Client: The target is a hemerythrin domain-containing protein from Propionibacteriales.

Target sequence: MDEHFEMLDLSGDIRHCLVSGDHRRAARLLDVLGDRLAPHARREERGIFAALREKDEFVEELRGLEEEHAAFDEILAGLDPGTTDFPGRVLALLDDLSLHIDRENLGIFPIAVVTLGASGWDLVAEAGEEGAVGVSQAHRG

Starting nanobody: QLQLVESGGGLVQAGGSMRLSCAASRNISKNDVGWHRQAPGKQRELVAKIYGSNTYYADSVKGRFTISRDNTKNTVYLQMNSLKVEDTAVYYCAAFGYMSAKTYWGQGTQVTVSS

Structure prediction before any mutation:
């Protein structure tokens, strides 16, 4: 939740750069956004999405969210602040990101809370934390 | 969609050298990129990986193979020295998604080391 707020806040800063015509600053902030989004998206896929998929529920919804992560990857890799369509492409990306976050916050995350229970959430948090810091899962028993 | 094309394979004598190239269809500077190989009848194995400023090498190739990248050409290289017959395999380039867990594979290039 806090990470989603940070991404939306940064998205607002990028929109301001586009309105003022500062495309180079917008591109720099987009790089920051990508660096924040990438580990967050990978933690979702390794944690909550994997846990839900193991229960064989919501498979199509999860596929959609994962494909959106892949699409953001492609879009960000292809943006060029020197092109005339840069502001339009960035605004479209930011709109898509906002919708993506809404689907997670209002859809899949509340469902995970009900579906996984407290022990399931503890496992999700541990998997995300271990992915970030490299802690061996064998020591948790 | 990210596409990867390997090149540089072929026939080489044992003890020789060869450089493989993996050309990407777009910027891959943020992606982890690995070289895998699959010998006949064997499972595909990771040989070398470049991720950020770090590298990884399988024990069987340490000291003989070097992975590098040129982000201005969207290309990752595998320099293979002191080649052995056991290095004979199809070599595959793989890029791991930056924001996703998706893996993108090339079609592979054959490396054959003759004694």
């Amino acid at each position: 939740m806090d990470e989603h707020f940070e991404m939306l806040d940064l998205s607002g800063d990028i929109r301001h750069c586009l309105v003022s015509g500062d495309h180079r600053r917008a591109a720099r902030l987009l790089d920051v956004l990508g660096d924040r989004l990438a580990p967050h998206a990978r933690r979702e896929e390794r944690g909550i999405f994997a846990a839900l998929r193991e229960k064989d529920e919501f498979v199509e919804e999860l596929r959609g969210l994962e494909e959106e992560h892949a699409a953001f990857d492609e879009i960000l890799a292809g943006l060029d602040p020197g092109t005339t369509d840069f502001p339009g492409r960035v605004l479209a990306l930011l709109d898509d990101l906002s919708l993506h976050i809404d689907r997670e916050n209002l859809g899949i995350f509340p469902i995970a809370v009900v579906t996984l229970g407290a022990s399931g959430w503890d496992l999700v948090a541990e998997a995300g934390e271990e992915g970030a810091v490299g802690v061996s899962q064998a020591h948790r028993g | 969609q990210l596409q990867l094309v390997e090149s540089g394979g072929g026939l080489v004598q044992a003890g020789g050298s060869m450089r493989l190239s993996c050309a990407a269809s777009r910027n891959i500077s943020k992606n982890d990129v690995g070289w895998h190989r699959q010998a006949p009848g064997k499972q595909r194995e990771l040989v070398a990986k470049i991720y950020g400023s770090n590298t990884y090498y399988a024990d069987s190739v340490k000291g003989r193979f070097t992975i590098s990248r040129d982000n201005t050409k969207n290309t990752v290289y595998l320099q293979m020295n002191s080649l052995k017959v056991e290095d004979t395999a199809v070599y595959y380039c793989a890029a791991f998604g930056y924001m996703s867990a998706k893996t993108y594979w090339g079609q592979g290039t054959q490396v054959t080391v003759s004694s």

Consultant: The structures and binding effects here are all computational predictions, with no experimental measurements behind them.

Client: Numbering each chain sequentially, the first candidate changes the binder's phenylalanine 96 to aspartate and serine 100 to alanine, both in CDR3. Is binding worse or better?

Consultant: Far better, by prediction, so this becomes the template. Neither residue at 96 makes steady target contact. Ala100 still rests against the target's His69 and Ala70 and adds a backbone hydrogen bond to Asp73. Nearby, the binder's Tyr98 gains contact with target Leu76, and its Met99 trades target Gly34 and Asp73 for Ala41 and His69 as packing partners. The loop may sit better, but neither change can be credited alone.

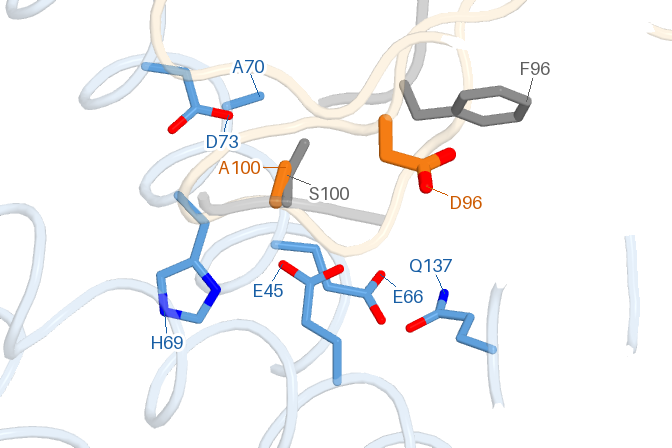
Phenylalanine 96 to aspartate and serine 100 to alanine, with old side chains gray, new ones orange, and target residues including His69, Ala70 and Asp73 blue. These views use one predicted model apiece and draw its polar contacts as dashes; the discussion ignores those that don't recur across predictions.

Client: Does binding survive glycine 97 to leucine and alanine 100 to aspartate intact?

Consultant: No, it is predicted to weaken greatly, and the binder cannot be placed reliably. In the template, Gly97 only grazes the target's Arg42 and Asp73, while Ala100 bonds to that same aspartate. Leucine may crowd the loop, and the new negative charge may repel Asp73.

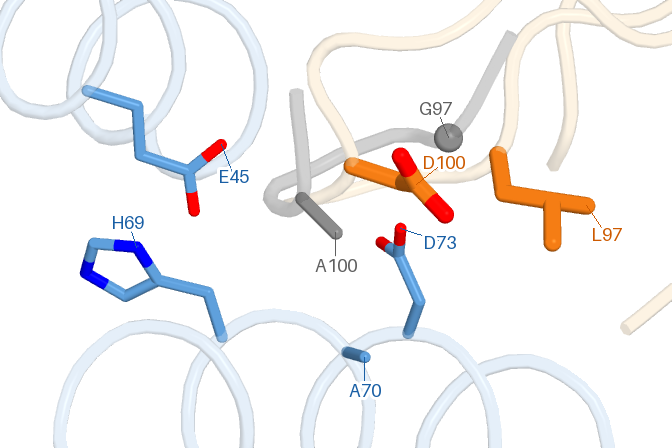
Glycine 97 to leucine and alanine 100 to aspartate, with target Glu45, His69, Ala70 and Asp73.

Client: Are tyrosine 98 to serine and methionine 99 to asparagine expected to increase affinity?

Consultant: No; a large decrease is expected, with no trustworthy bound arrangement. The template's Tyr98 hydrogen-bonds to target Gly34 and Asp35 and lies against Ala38 and Leu76. Its Met99 nestles among target Leu37, Ala38, Ala41, His69 and Phe72. Small polar replacements probably cannot cover this largely nonpolar helical surface.

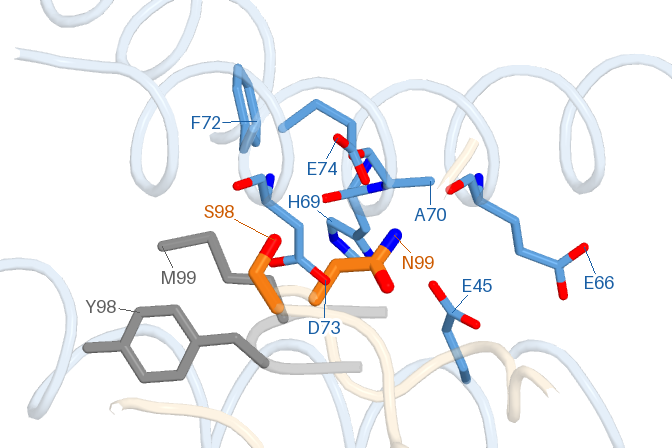
Tyrosine 98 to serine and methionine 99 to asparagine, laid onto the template's pose, with target residues including His69, Phe72 and Asp73.

Client: How does changing tyrosine 56 to glutamine and glycine 97 to glutamate compare with the template?

Consultant: It probably underperforms by a wide margin, and its modelled position is uncertain. Tyr56, in CDR2, had leaned on the target's His139. Losing that ring could matter, as could putting an acid near target Asp73; the effects cannot be separated.

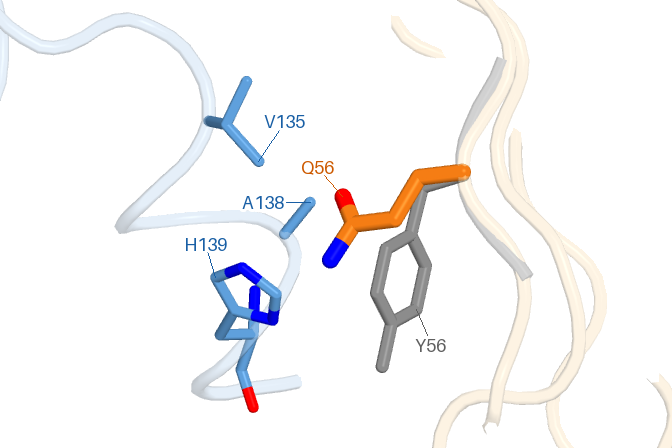
Tyrosine 56 to glutamine, laid onto the template's pose, with target Val135, Ala138 and His139.

Client: Is binding worse or better with aspartate 96 to lysine and alanine 100 to valine?

Consultant: Far worse, the predictions say. Position 96 still has no steady partner. Val100 keeps touching the target's His69 and Ala70 but loses the backbone bond to Asp73, and the packing that the binder's Tyr98 and Met99 gained earlier disappears. Branched valine may distort the loop, though the charge reversal could also contribute.

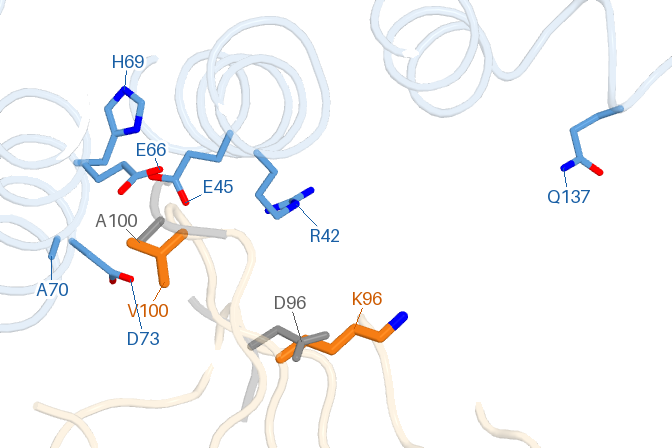
Aspartate 96 to lysine and alanine 100 to valine, with target residues including His69, Ala70 and Asp73.

Client: Does binding survive tyrosine 51 to arginine and alanine 100 to serine?

Consultant: Yes, and it is predicted to improve, so both enter the template. The contacts do not explain why. Position 51, in CDR2, has no steady partner before or after, and Ser100 meets the target's His69, Ala70 and Asp73 as alanine did. The backbone bond to Asp73 therefore does not require alanine.

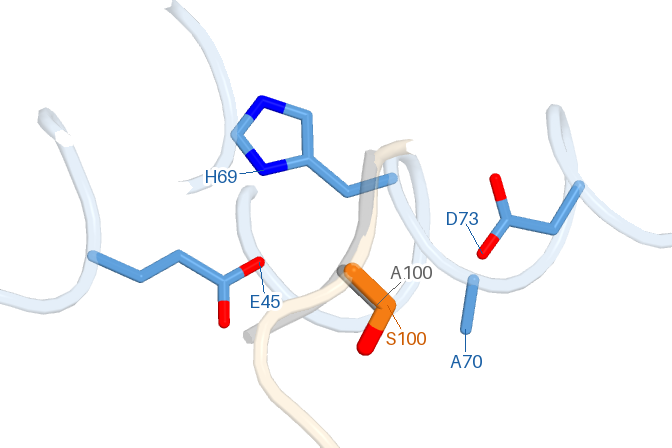
Alanine 100 to serine, with target Glu45, His69, Ala70 and Asp73.

Client: Should tyrosine 98 to phenylalanine and alanine 101 to glycine increase affinity?

Consultant: No; a decrease is expected. Phe98 still lies against the target's Gly34 and Ala38, but lacks the hydroxyl that bonded to Gly34 and Asp35, and loses touch with Leu76. Gly101 keeps its backbone bond to target Glu45 but gives up alanine's packing there. Either loss could be responsible.

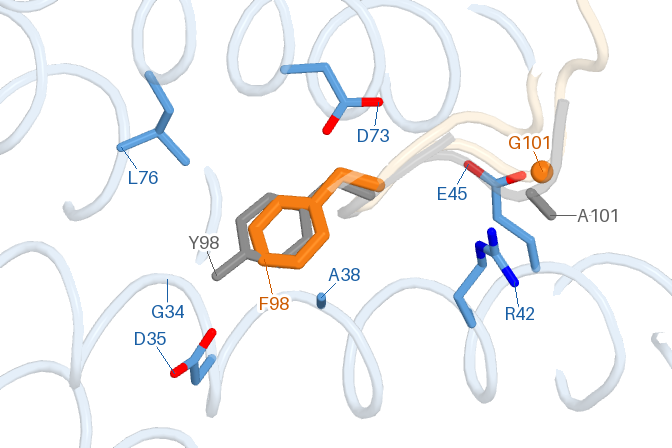
Tyrosine 98 to phenylalanine and alanine 101 to glycine, with target residues including Gly34, Asp35 and Glu45.

Client: Evaluate methionine 99 to leucine with serine 100 to asparagine.

Consultant: This candidate is predicted to underperform the template. Leu99 stays on the nonpolar patch, adding target contacts such as Leu76 but losing Ala41 and the backbone bond with Arg42. Asn100 hydrogen-bonds to target Asp73 but leaves His69 and Ala70. Flexible methionine and compact serine may simply fit better.

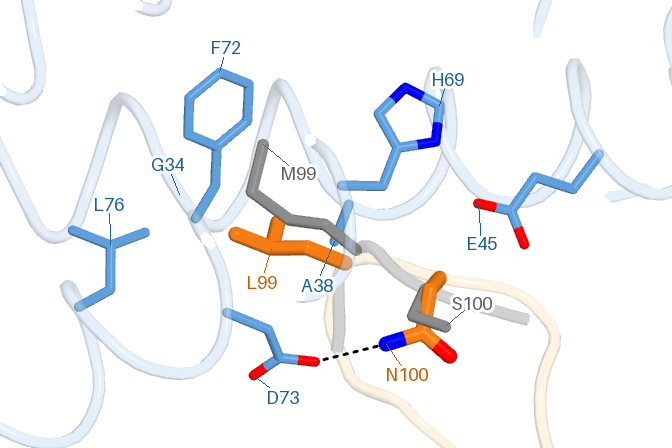
Methionine 99 to leucine and serine 100 to asparagine, with target residues including His69, Phe72, Asp73 and Leu76.

Client: Is binding worse or better with arginine 26 to alanine?

Consultant: Far worse in the prediction, which yields no dependable pose. Arg26, in CDR1, forms a salt bridge with the target's Glu74 and rests on Ala77. Alanine has neither the charge nor the reach, and since it is the only change, arginine looks like an important anchor.

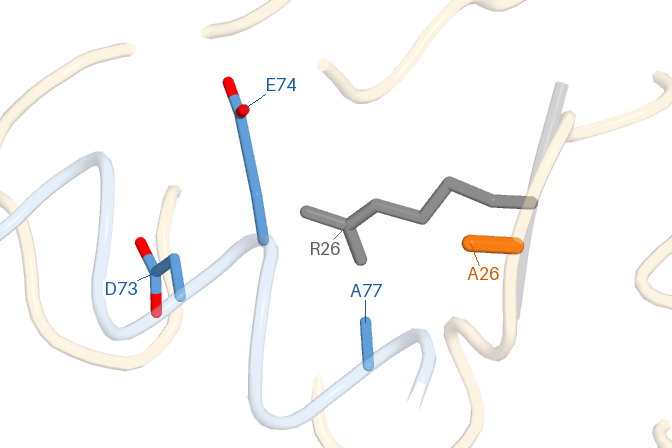
Arginine 26 to alanine, with target Asp73, Glu74 and Ala77.

Client: Does binding survive aspartate 96 to glutamate intact?

Consultant: Yes, predicted binding is about the same. Neither acid holds a steady target contact, so the extra length seems to matter little. The template keeps Asp96.

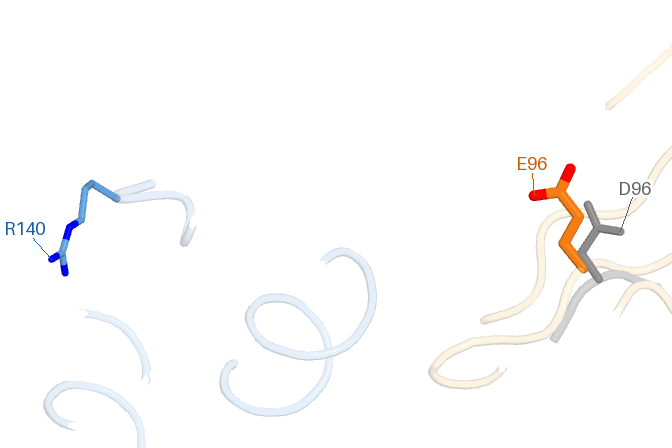
Aspartate 96 to glutamate, with target Arg140.

Client: Are lysine 30 to arginine and tyrosine 98 to phenylalanine expected to raise affinity?

Consultant: No; a drop is expected. In CDR1, Arg30 keeps lysine's salt bridge to the target's Asp35 and adds a salt bridge and hydrogen bond to Asp31. Phe98 retains most of the ring's packing but again loses the hydrogen bonds to target Gly34 and Asp35. Both phenylalanine candidates fall behind, which suggests the hydroxyl matters, although neither isolates it.

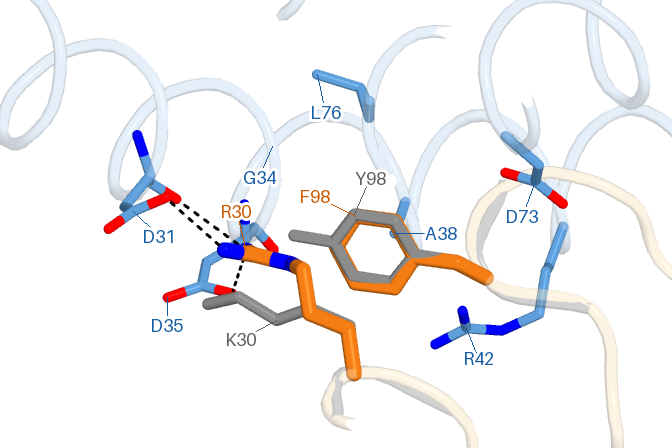
Lysine 30 to arginine and tyrosine 98 to phenylalanine, with target residues including Asp31, Gly34 and Asp35.

Client: How does tyrosine 98 to alanine with serine 100 to arginine fare against the template?

Consultant: It probably falls far short. Ala98 keeps only its backbone bonds to the target's Arg42 and Asp73. Arg100 reaches target Glu45 and Glu66 to form salt bridges, but the binder shifts and its Met99 loses its backbone bonds. The new charge pairs apparently cannot make up for those losses.

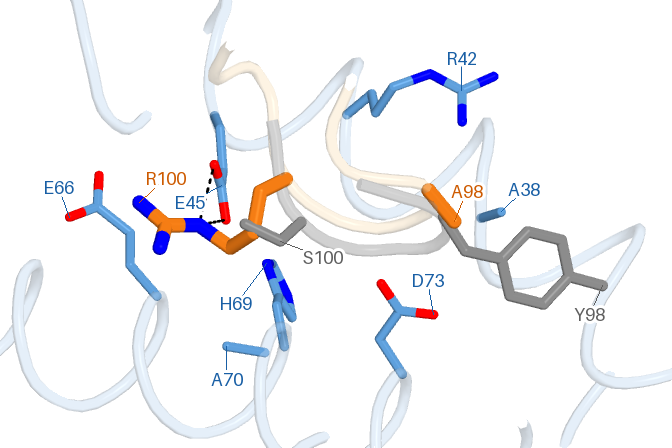
Tyrosine 98 to alanine and serine 100 to arginine, with target residues including Arg42, Glu45, Glu66 and Asp73.

Client: Is binding worse or better with tyrosine 98 to alanine alone?

Consultant: Far worse, as computed. The binder shifts again, and Ala98 retains just a backbone bond to the target's Asp73. Removing the ring and its hydroxyl is thus enough for a large predicted loss, without any change at 100.

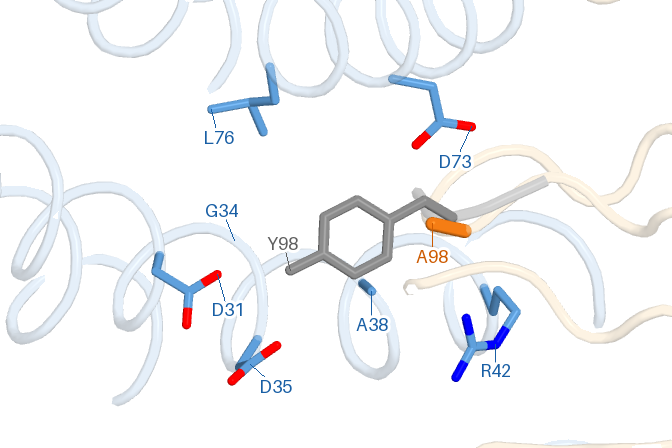
Tyrosine 98 to alanine, with target residues including Gly34, Asp35, Ala38 and Leu76.

Client: Does binding come through tyrosine 98 to glutamine intact?

Consultant: No, it is predicted to weaken. Gln98 preserves the backbone bonds to the target's Arg42 and Asp73, which may help explain a milder loss than with alanine alone. Though polar, it reproduces neither tyrosine's packing nor its bonds to target Gly34 and Asp35.

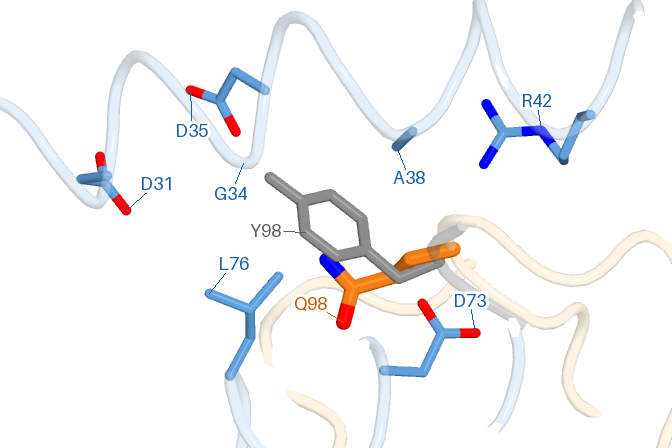
Tyrosine 98 to glutamine, with target residues including Gly34, Asp35, Arg42 and Asp73.

Client: Is aspartate 32 to valine expected to increase affinity?

Consultant: Yes, an increase is expected, and Val32 joins the template. Aspartate at this CDR1 position had no steady partner, whereas valine settles against Val133 in the target's C-terminal stretch. The binder's framework His36 and CDR2 Lys49 also meet Val133, and Lys49 bonds to the backbone of target Gly134. Replacing a charge with a nonpolar group plausibly gives that stretch a better surface to lie on.

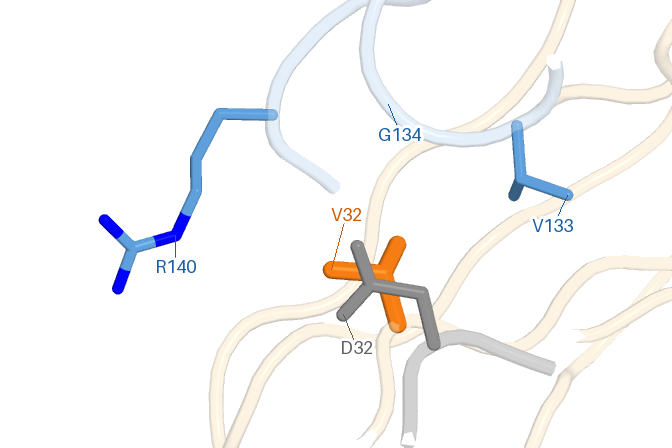
Aspartate 32 to valine, with target Val133, Gly134 and Arg140.

Client: Evaluate tyrosine 56 to aspartate together with tyrosine 98 to aspartate.

Consultant: The pair is predicted to underperform the template badly. Asp56 keeps contact with the target's Ala138 and His139 and hydrogen-bonds to the latter, but loses Arg140. Asp98 gains a salt bridge to target Arg42, yet sits near the like charge of Asp73 and forfeits tyrosine's packing and hydroxyl bonds. Repulsion and lost aromatic surface probably outweigh the gains.

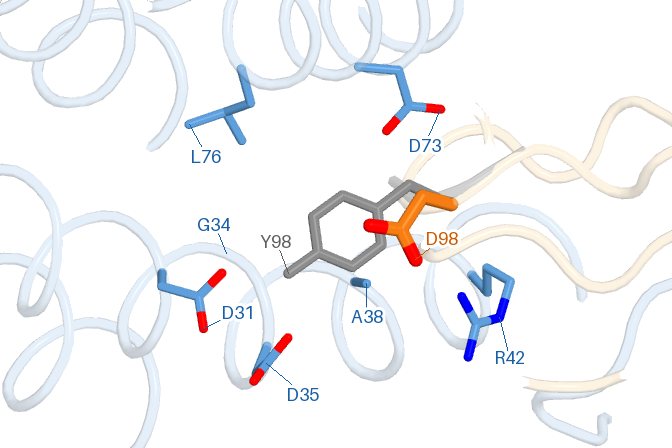
Tyrosine 98 to aspartate, with target residues including Asp35, Arg42 and Asp73.

Client: Is binding worse or better with threonine 55 to glutamate and tyrosine 98 to methionine?

Consultant: Far worse, by prediction. In CDR2, Thr55 shared a backbone hydrogen bond with the target's Gly141, while Glu55 has no lasting contact. Met98 touches only target Asp73, abandoning Gly34, Asp35, Ala38, Arg42 and Leu76. Nonpolar bulk seems a poor substitute for tyrosine, though the change at 55 may share the blame.

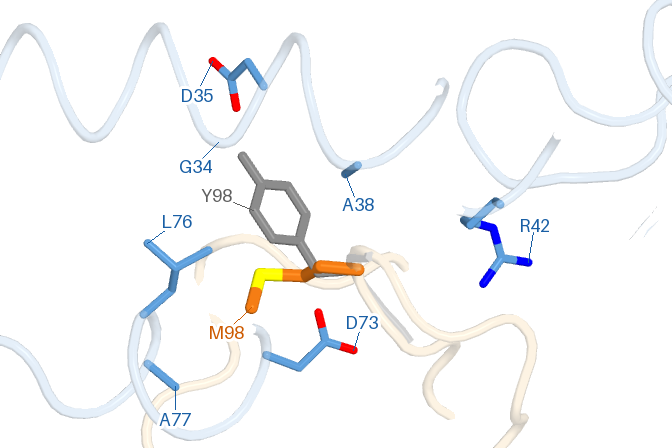
Tyrosine 98 to methionine, with target residues including Gly34, Asp35, Asp73 and Leu76.

Client: Which design comes out best overall?

Consultant: The template carrying Val32, Arg51 and Asp96, with position 100 back at serine. It is predicted to bind far better than the start, and its interface is modelled with confidence.

Its sequence: QLQLVESGGGLVQAGGSMRLSCAASRNISKNVVGWHRQAPGKQRELVAKIRGSNTYYADSVKGRFTISRDNTKNTVYLQMNSLKVEDTAVYYCAADGYMSAKTYWGQGTQVTVSS

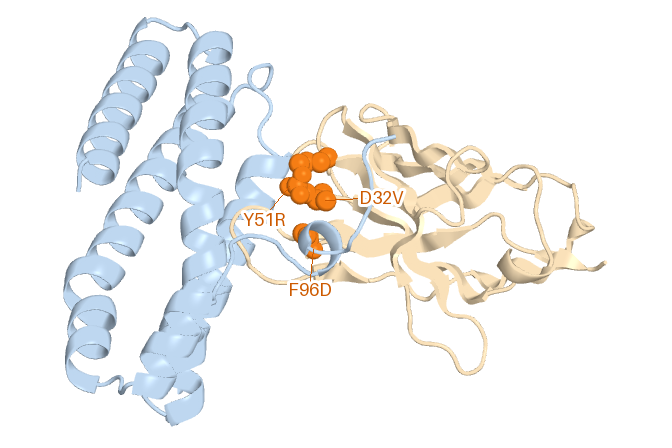
The whole final complex, with the target pale blue, the binder pale orange, and side chains that differ from the start as orange spheres.

Client: What does this target want from a binder?

Consultant: The predictions favor a CDR3 fitted closely to the target's helices. On the binder, that means tyrosine at 98 for its ring and hydroxyl, methionine at 99 for the nonpolar patch, and small residues around them: Gly97, serine or alanine at 100, and Ala101. Arg26 should stay to pair with target Glu74. Single changes support Tyr98 and Arg26; the other preferences rest on paired changes.

They also favor nonpolar valine at binder position 32, against target Val133. In the best design, the binder's Lys49 and Tyr56 help hold that C-terminal stretch, Asp96 bonds to its backbone, and Arg51 pairs with target Glu130.

The predictions disfavor replacing Tyr98, trimming Arg26, adding bulk at 97 or 100, and placing acids near the target's Asp73. Extra salt bridges do not rescue any candidate that gives up Tyr98.